The starting design is a 65-residue minibinder whose two helices lie against a bacterial DUF1285 domain-containing protein.

Target sequence: MTEPEEKKDKFQPRIYIDKEGNWYQDGIPILHRWTYLYNNKLLRRDEEGRYYVDEGSGRVYVYVEDTPFVVKMIDKRQDGFFIILNDETEEKLDFNLLWMNDENIPYTRVKNGEFEARFSRPAYYEFTKYLKQEGDKFYIELDGNKYDLKAKK

Starting binder sequence: QPPPPTLLILFFELHLIYNEIIKFIDEAEKKGKISSEEAKYLKEILDKIFDYISEKMEEYFKKQQ

Predicted structure:
Amino acid sequence: MTEPEEKKDKFQPRIYIDKEGNWYQDGIPILHRWTYLYNNKLLRRDEEGRYYVDEGSGRVYVYVEDTPFVVKMIDKRQDGFFIILNDETEEKLDFNLLWMNDENIPYTRVKNGEFEARFSRPAYYEFTKYLKQEGDKFYIELDGNKYDLKAKK
Amino acid sequence: QPPPPTLLILFFELHLIYNEIIKFIDEAEKKGKISSEEAKYLKEILDKIFDYISEKMEEYFKKQQ
Repeated sequence: MTEPEEKKDKFQPRIYIDKEGNWYQDGIPILHRWTYLYNNKLLRRDEEGRYYVDEGSGRVYVYVEDTPFVVKMIDKRQDGFFIILNDETEEKLDFNLLWMNDENIPYTRVKNGEFEARFSRPAYYEFTKYLKQEGDKFYIELDGNKYDLKAKK
Repeated sequence: QPPPPTLLILFFELHLIYNEIIKFIDEAEKKGKISSEEAKYLKEILDKIFDYISEKMEEYFKKQQ
């Protein structure tokens, strides 16, 4: 990640989300479950794409290293795959929103497409059981159907 | 006069206390003063206590509206 210009150097949020979906305040990890869950459910974007938490009384800006949500677990069910996020919520995986980056790490969009989510290593490992490859292309087979995965977005 | 604390601010304060207790438990385990099983049990108790505190904090702030 390239250091921003002087203007961006003044934008130093007190809250930070790392690549694993862990939250920090002033460099101190937020380990308390209710605290990071409360922050996660209040996460929003401004018109410039910056992240903040707002309980209605003002914005507390958040620096996000990669994605603001992380897929911690994936579960194959009768009607598709369900993903469990770092905020402990669950939703159905939409294969149309899924892509692989240059390192073949899966990403998707969550919360009605509003936020990006990186797969954690355990979720990726479980997902690879269903992931198939033909040449340079990846696809998923589910109930006799084939779903081609998009390249990097 | 400062504004009354928000629930967000109180959760940030609570997380700092939580972290100090976790640190204490982890150090005791690392020094061999408690087992990994005992450390896990203490963290489970801590979580129950902090869940209760968190619930009561949310209840209190609902009543202030």

The first helix supplies most of the interface. Binder L7, L8 and F11 gather around target Y38, while F12, H15, L16, Y18 and N19 follow a strand bearing target Q25 and the loop from I28 to H32. The second helix meets target H32 and the helical residue W34. All structures and outcomes described here are computational predictions, untested by experiment. Each design is compared with the parent sequence, the best one found up to that point.

The T6→Y, F50→N variant of the binder is predicted to lose much of its affinity. In the parent, T6 sits in the leading loop and hydrogen-bonds to target E55, and F50, on the second helix, rests against target H32. The variant has no reliable pose. Either a disrupted polar contact or lost aromatic packing could be responsible, and the two cannot be separated.

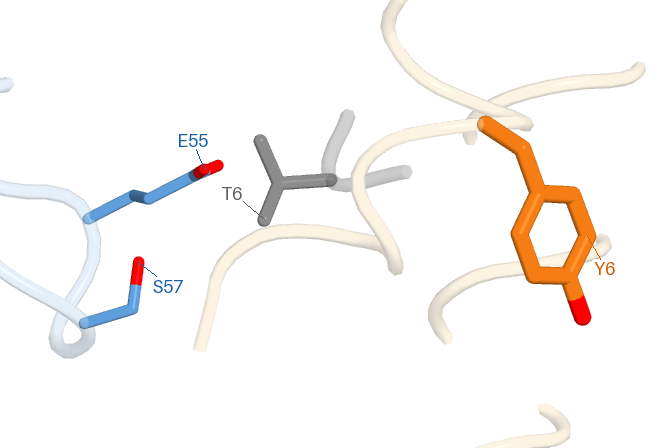
T6→Y near target E55 and S57, with the variant overlaid on the earlier pose, the old side chain in gray, the new one in orange and target residues in blue. These views use one predicted model apiece and draw its polar contacts as dashes; the text goes by what most predictions agree on, which may be fewer bonds.

H15→F is likely a major setback. The histidine, midway along the first helix, hydrogen-bonds to target Q25 and fits among I28, I30 and T35. No dependable pose emerges with phenylalanine, which suggests that this site tolerates a larger, wholly nonpolar ring poorly.

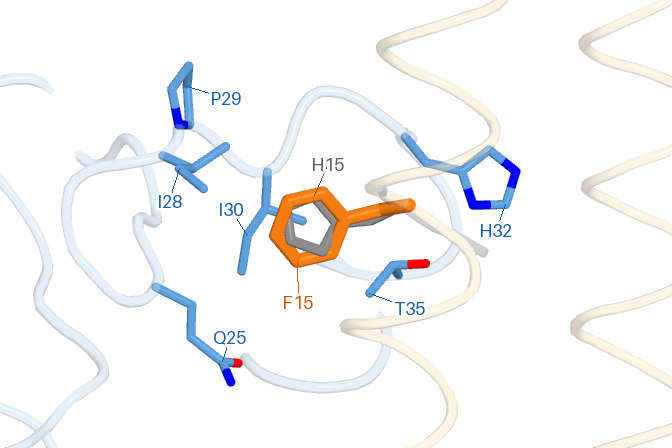
H15→F with target Q25, I28, P29, I30, H32 and T35.

Y18→T is predicted to render the binder far less potent at binding the target. The tyrosine covers target L31 and H32, and without it the binder cannot be placed with confidence. Threonine is probably too short to cover these loop residues, and its branched side chain is less suited to a helix.

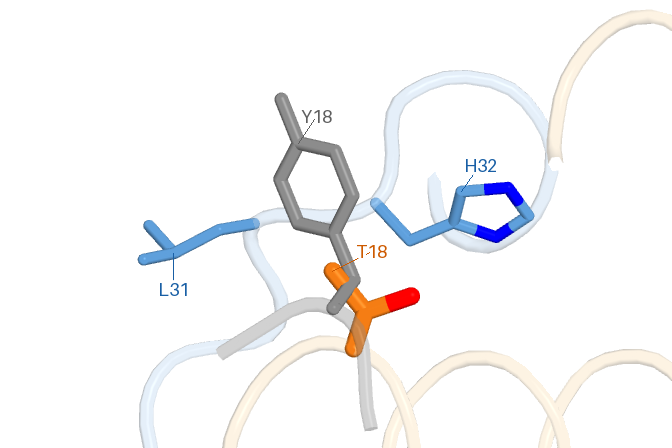
Y18→T beside target L31 and H32.

The N19→V, E58→T variant loses affinity in the prediction. Binder N19 hydrogen-bonds to the backbone of target P29 and lies against L31, whereas valine only grazes the loop. On the second helix, E58 leans on target W34, while threonine merely brushes W34 and Y38. Binder H15 gains backbone bonds to the loop, but F11 loses its hold on target H32 and T35. This design alone cannot apportion the loss between the mutations.

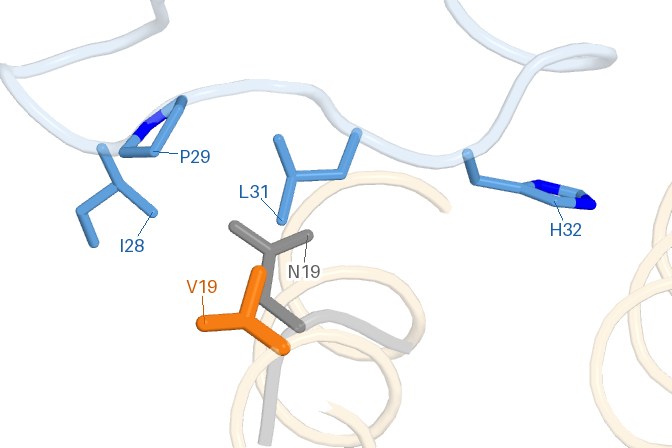
N19→V with target I28, P29, L31 and H32.

D51→Y is likely a severe setback. The aspartate, on the second helix, hydrogen-bonds to target W34, presumably through the indole NH. The variant yields no trustworthy pose, perhaps because a bulky ring cannot reproduce that short polar link.

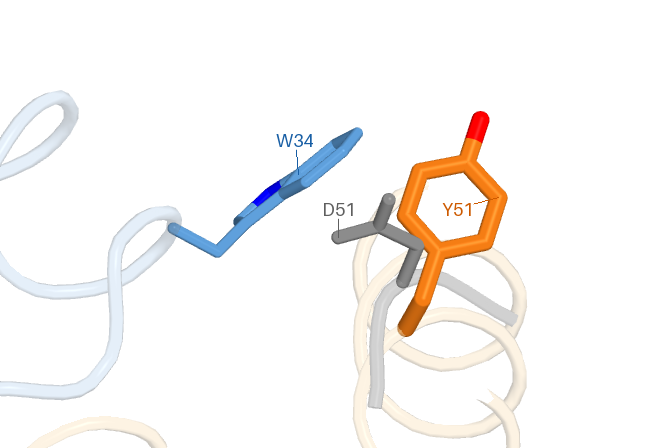
D51→Y beside target W34.

Y18→F renders the binder less potent in the model. The ring still lies on target L31 and H32, and binder L7, L8 and D51 pick up contacts, but F11 slips from target H32 and T35. Phenylalanine does less harm than threonine, so the ring appears to matter. The local contacts do not explain why the hydroxyl also helps.

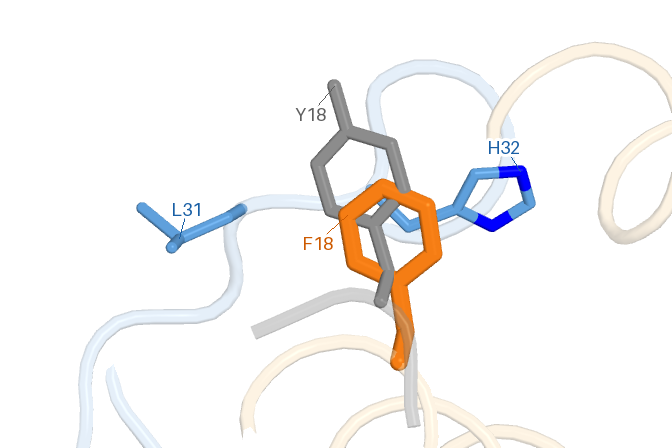
Y18→F beside target L31 and H32.

The F12→L variant is predicted to gain affinity. Phenylalanine on the first helix touches target I15, Q25 and N39, and leucine keeps the first two while giving up N39. A smaller, more adaptable side chain may settle more easily against this partly polar surface. L12 enters the parent sequence.

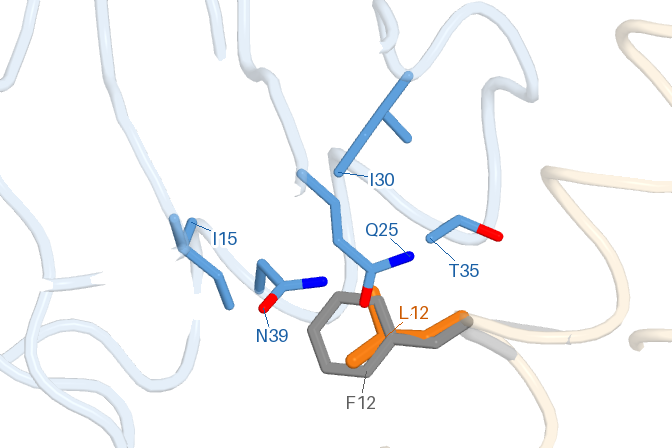
F12→L among target I15, Q25, I30, T35 and N39.

The pair of binder mutations L8→R and E55→I is likely an improvement. L8 packs against target Y38, V53, E55 and V60. Arginine retains Y38 and V53, adds hydrogen bonds to Q25 and N39, and forms a salt bridge with target E55. Its long stem and charged tip seem well matched to this mixed pocket. On the second helix, binder E55 scarcely reaches target W34, whereas isoleucine packs against it, although binder E58 loses that contact. Either mutation may contribute, and both are carried forward.

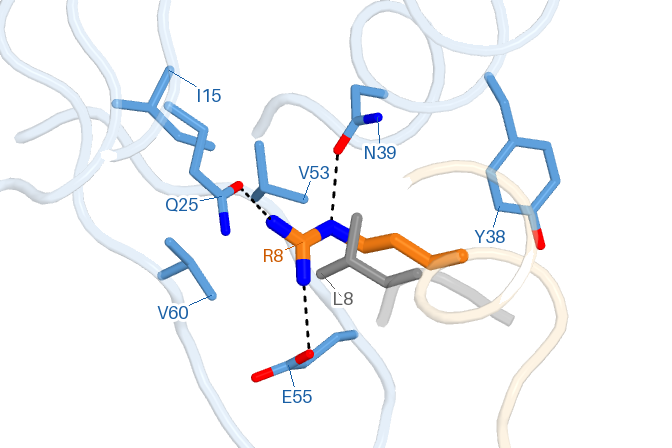
L8→R among target I15, Q25, Y38, N39, V53, E55 and V60.

N19→V, now on its own, is predicted to weaken binding. Valine keeps the contact with target L31 but cannot bond to the P29 backbone. Elsewhere, binder S54 loses its hydrogen bond to target H32, and E58 returns to W34. The missing bond at position 19 may matter, as may valine's short reach and poor fit to a helix.

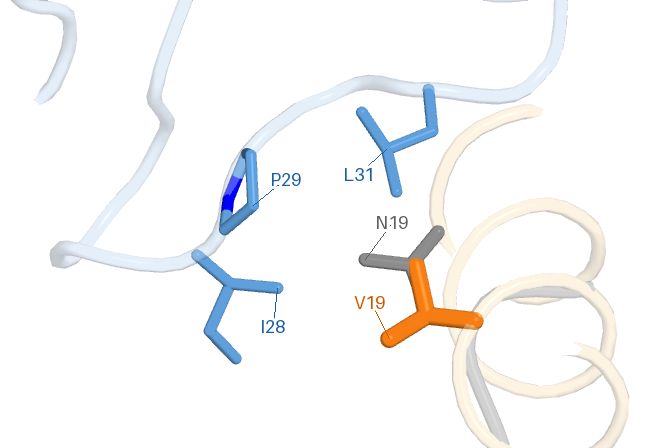
N19→V with target I28, P29 and L31.

The R8→K variant suffers a large loss of predicted affinity. Lysine stays against target Y38 and E55, but the hydrogen bonds to Q25 and N39, the salt bridge and the V53 contact disappear. Binder L16 also leaves target I28. Positive charge alone appears insufficient, probably because arginine's broad guanidinium group can engage several partners at once.

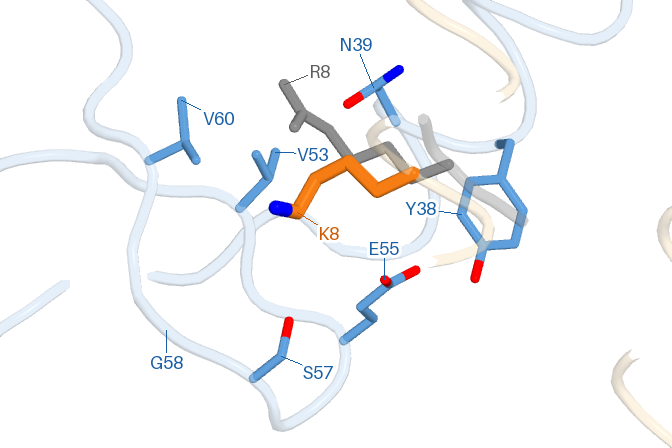
R8→K among target Y38, N39, V53, E55, S57, G58 and V60.

H15→N is likely an improvement. In the current parent, the histidine touches target I28, I30 and T35 but no longer bonds to Q25. Asparagine hydrogen-bonds to the backbone of P29, L31 and H32, and nestles against I30, H32 and T35. Binder L12 shifts from target Q25 to I30, and E58 regains W34. Together with the phenylalanine result, this suggests a site that prefers a compact polar group able to satisfy the loop's backbone. N15 joins the parent sequence.

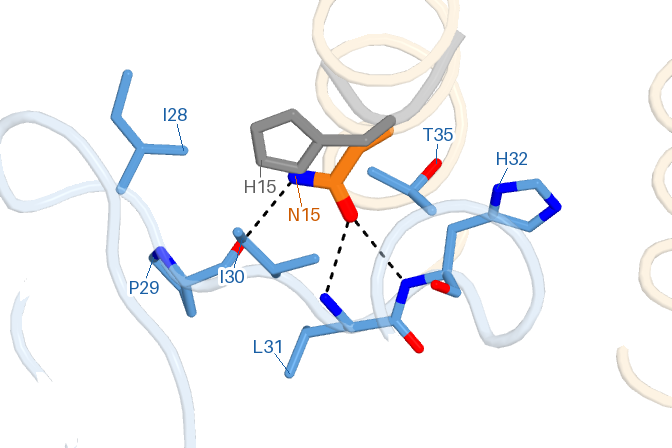
H15→N with target I28, P29, I30, L31, H32 and T35.

N19→L leaves the binder about as potent as before in the prediction. Leucine gives up the hydrogen bond to target P29 but packs against both P29 and L31. That bond is thus apparently dispensable, at least with N15 present, and valine's deficit may owe more to its shape. The parent keeps N19.

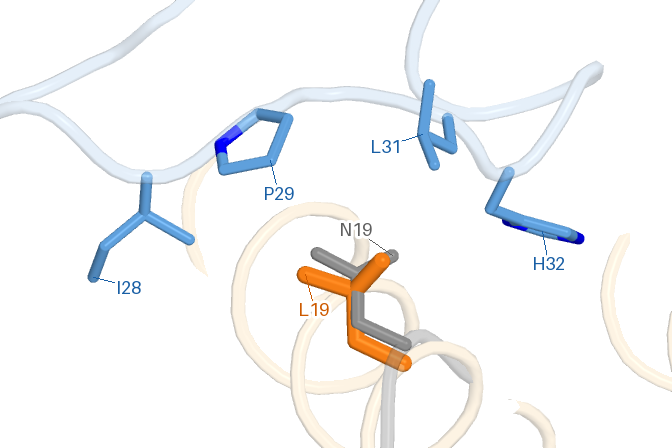
N19→L with target I28, P29, L31 and H32.

The L12→Q variant is expected to keep its affinity. Glutamine trades leucine's contact with target I30 for one with Q25. Since leucine improves on phenylalanine and glutamine matches leucine, moderate size may count for more here than hydrophobicity. L12 is retained.

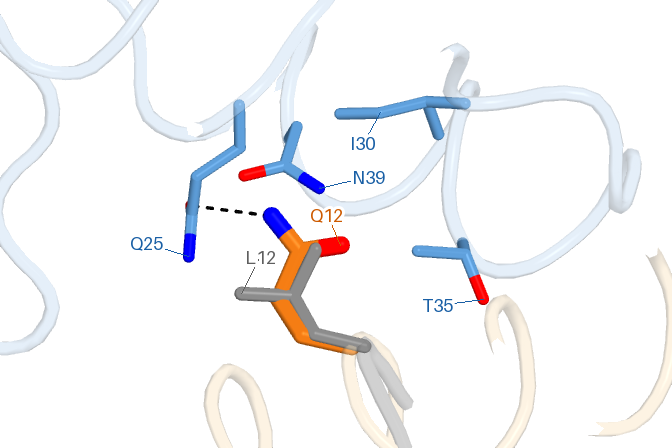
L12→Q among target Q25, I30, T35 and N39.

E58→A is likely a wash. The glutamate rests on target W34, and alanine makes no lasting contact with the target. This contact has come and gone in earlier designs and appears to contribute little. E58 stays.

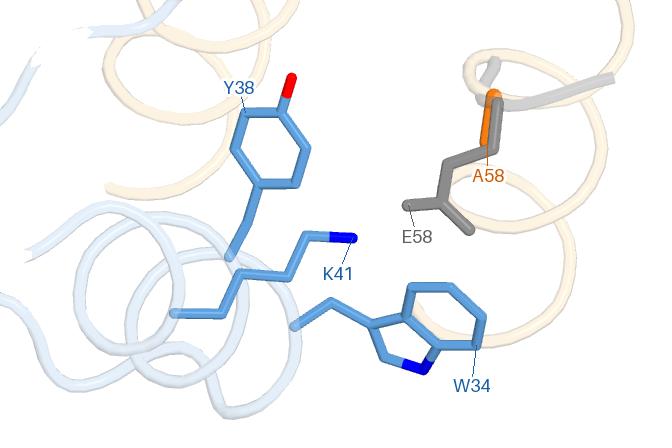
E58→A near target W34, Y38 and K41.

R8→L with F11→K is predicted to render the binder much less potent, and no convincing pose remains. Reverting R8 removes the side chain that bonds to target Q25 and N39. F11 lies among target H32, W34, T35 and Y38, where lysine would put a charge into a largely aromatic site. Leucine at position 8 supports a pose in earlier designs, which casts suspicion on K11, but neither mutation is isolated.

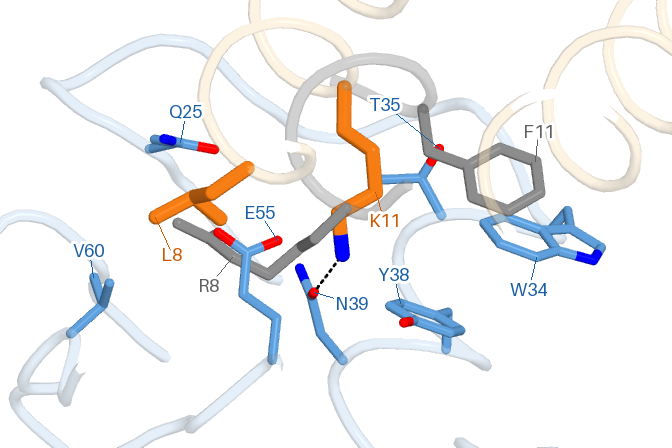
R8→L and F11→K among target Q25, W34, T35, Y38, N39, E55 and V60.

The D51→Y variant of the current parent loses predicted affinity. This time a pose is available, in which tyrosine packs against target W34 in place of the aspartate's hydrogen bond, and binder E58 loses touch with W34. The penalty is milder than before, but in both backgrounds the small acceptor is preferred.

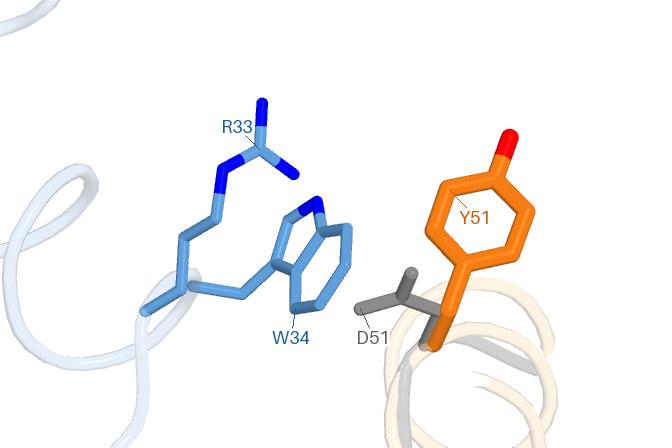
D51→Y near target R33 and W34.

The best design overall carries L8→R, F12→L, H15→N and E55→I. It has a confidently modelled interface and is predicted to bind far better than the starting design.

Final binder sequence: QPPPPTLRILFLELNLIYNEIIKFIDEAEKKGKISSEEAKYLKEILDKIFDYISIKMEEYFKKQQ

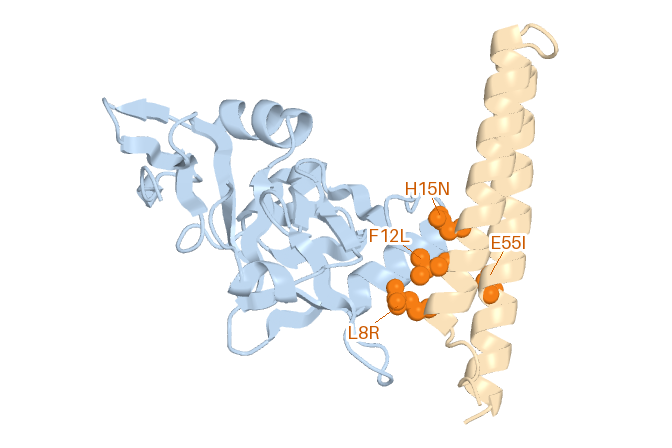
The final complex, with the target in pale blue, the binder in pale orange and side chains that differ from the start as orange spheres.

Against this target, the predictions favor a first helix with two polar anchors: arginine at binder position 8, reaching target Q25 and N39 beside Y38 and E55, and asparagine at 15, bonding to the backbone of the P29 to H32 loop. Aromatic packing accompanies them, with Y18 over target L31 and H32, and F11 among H32, W34, T35 and Y38, although F11 is never varied alone. On the second helix, target W34 is best served by the hydrogen bond from D51, with I55 as a plausible nonpolar neighbor. There is latitude for leucine or glutamine at 12, asparagine or leucine at 19, and glutamate or alanine at 58. The predictions disfavor lysine at 8, bulky rings at 12, 15 and 51, threonine or phenylalanine at 18, and valine at 19, and they counsel caution in replacing T6, F11 or F50.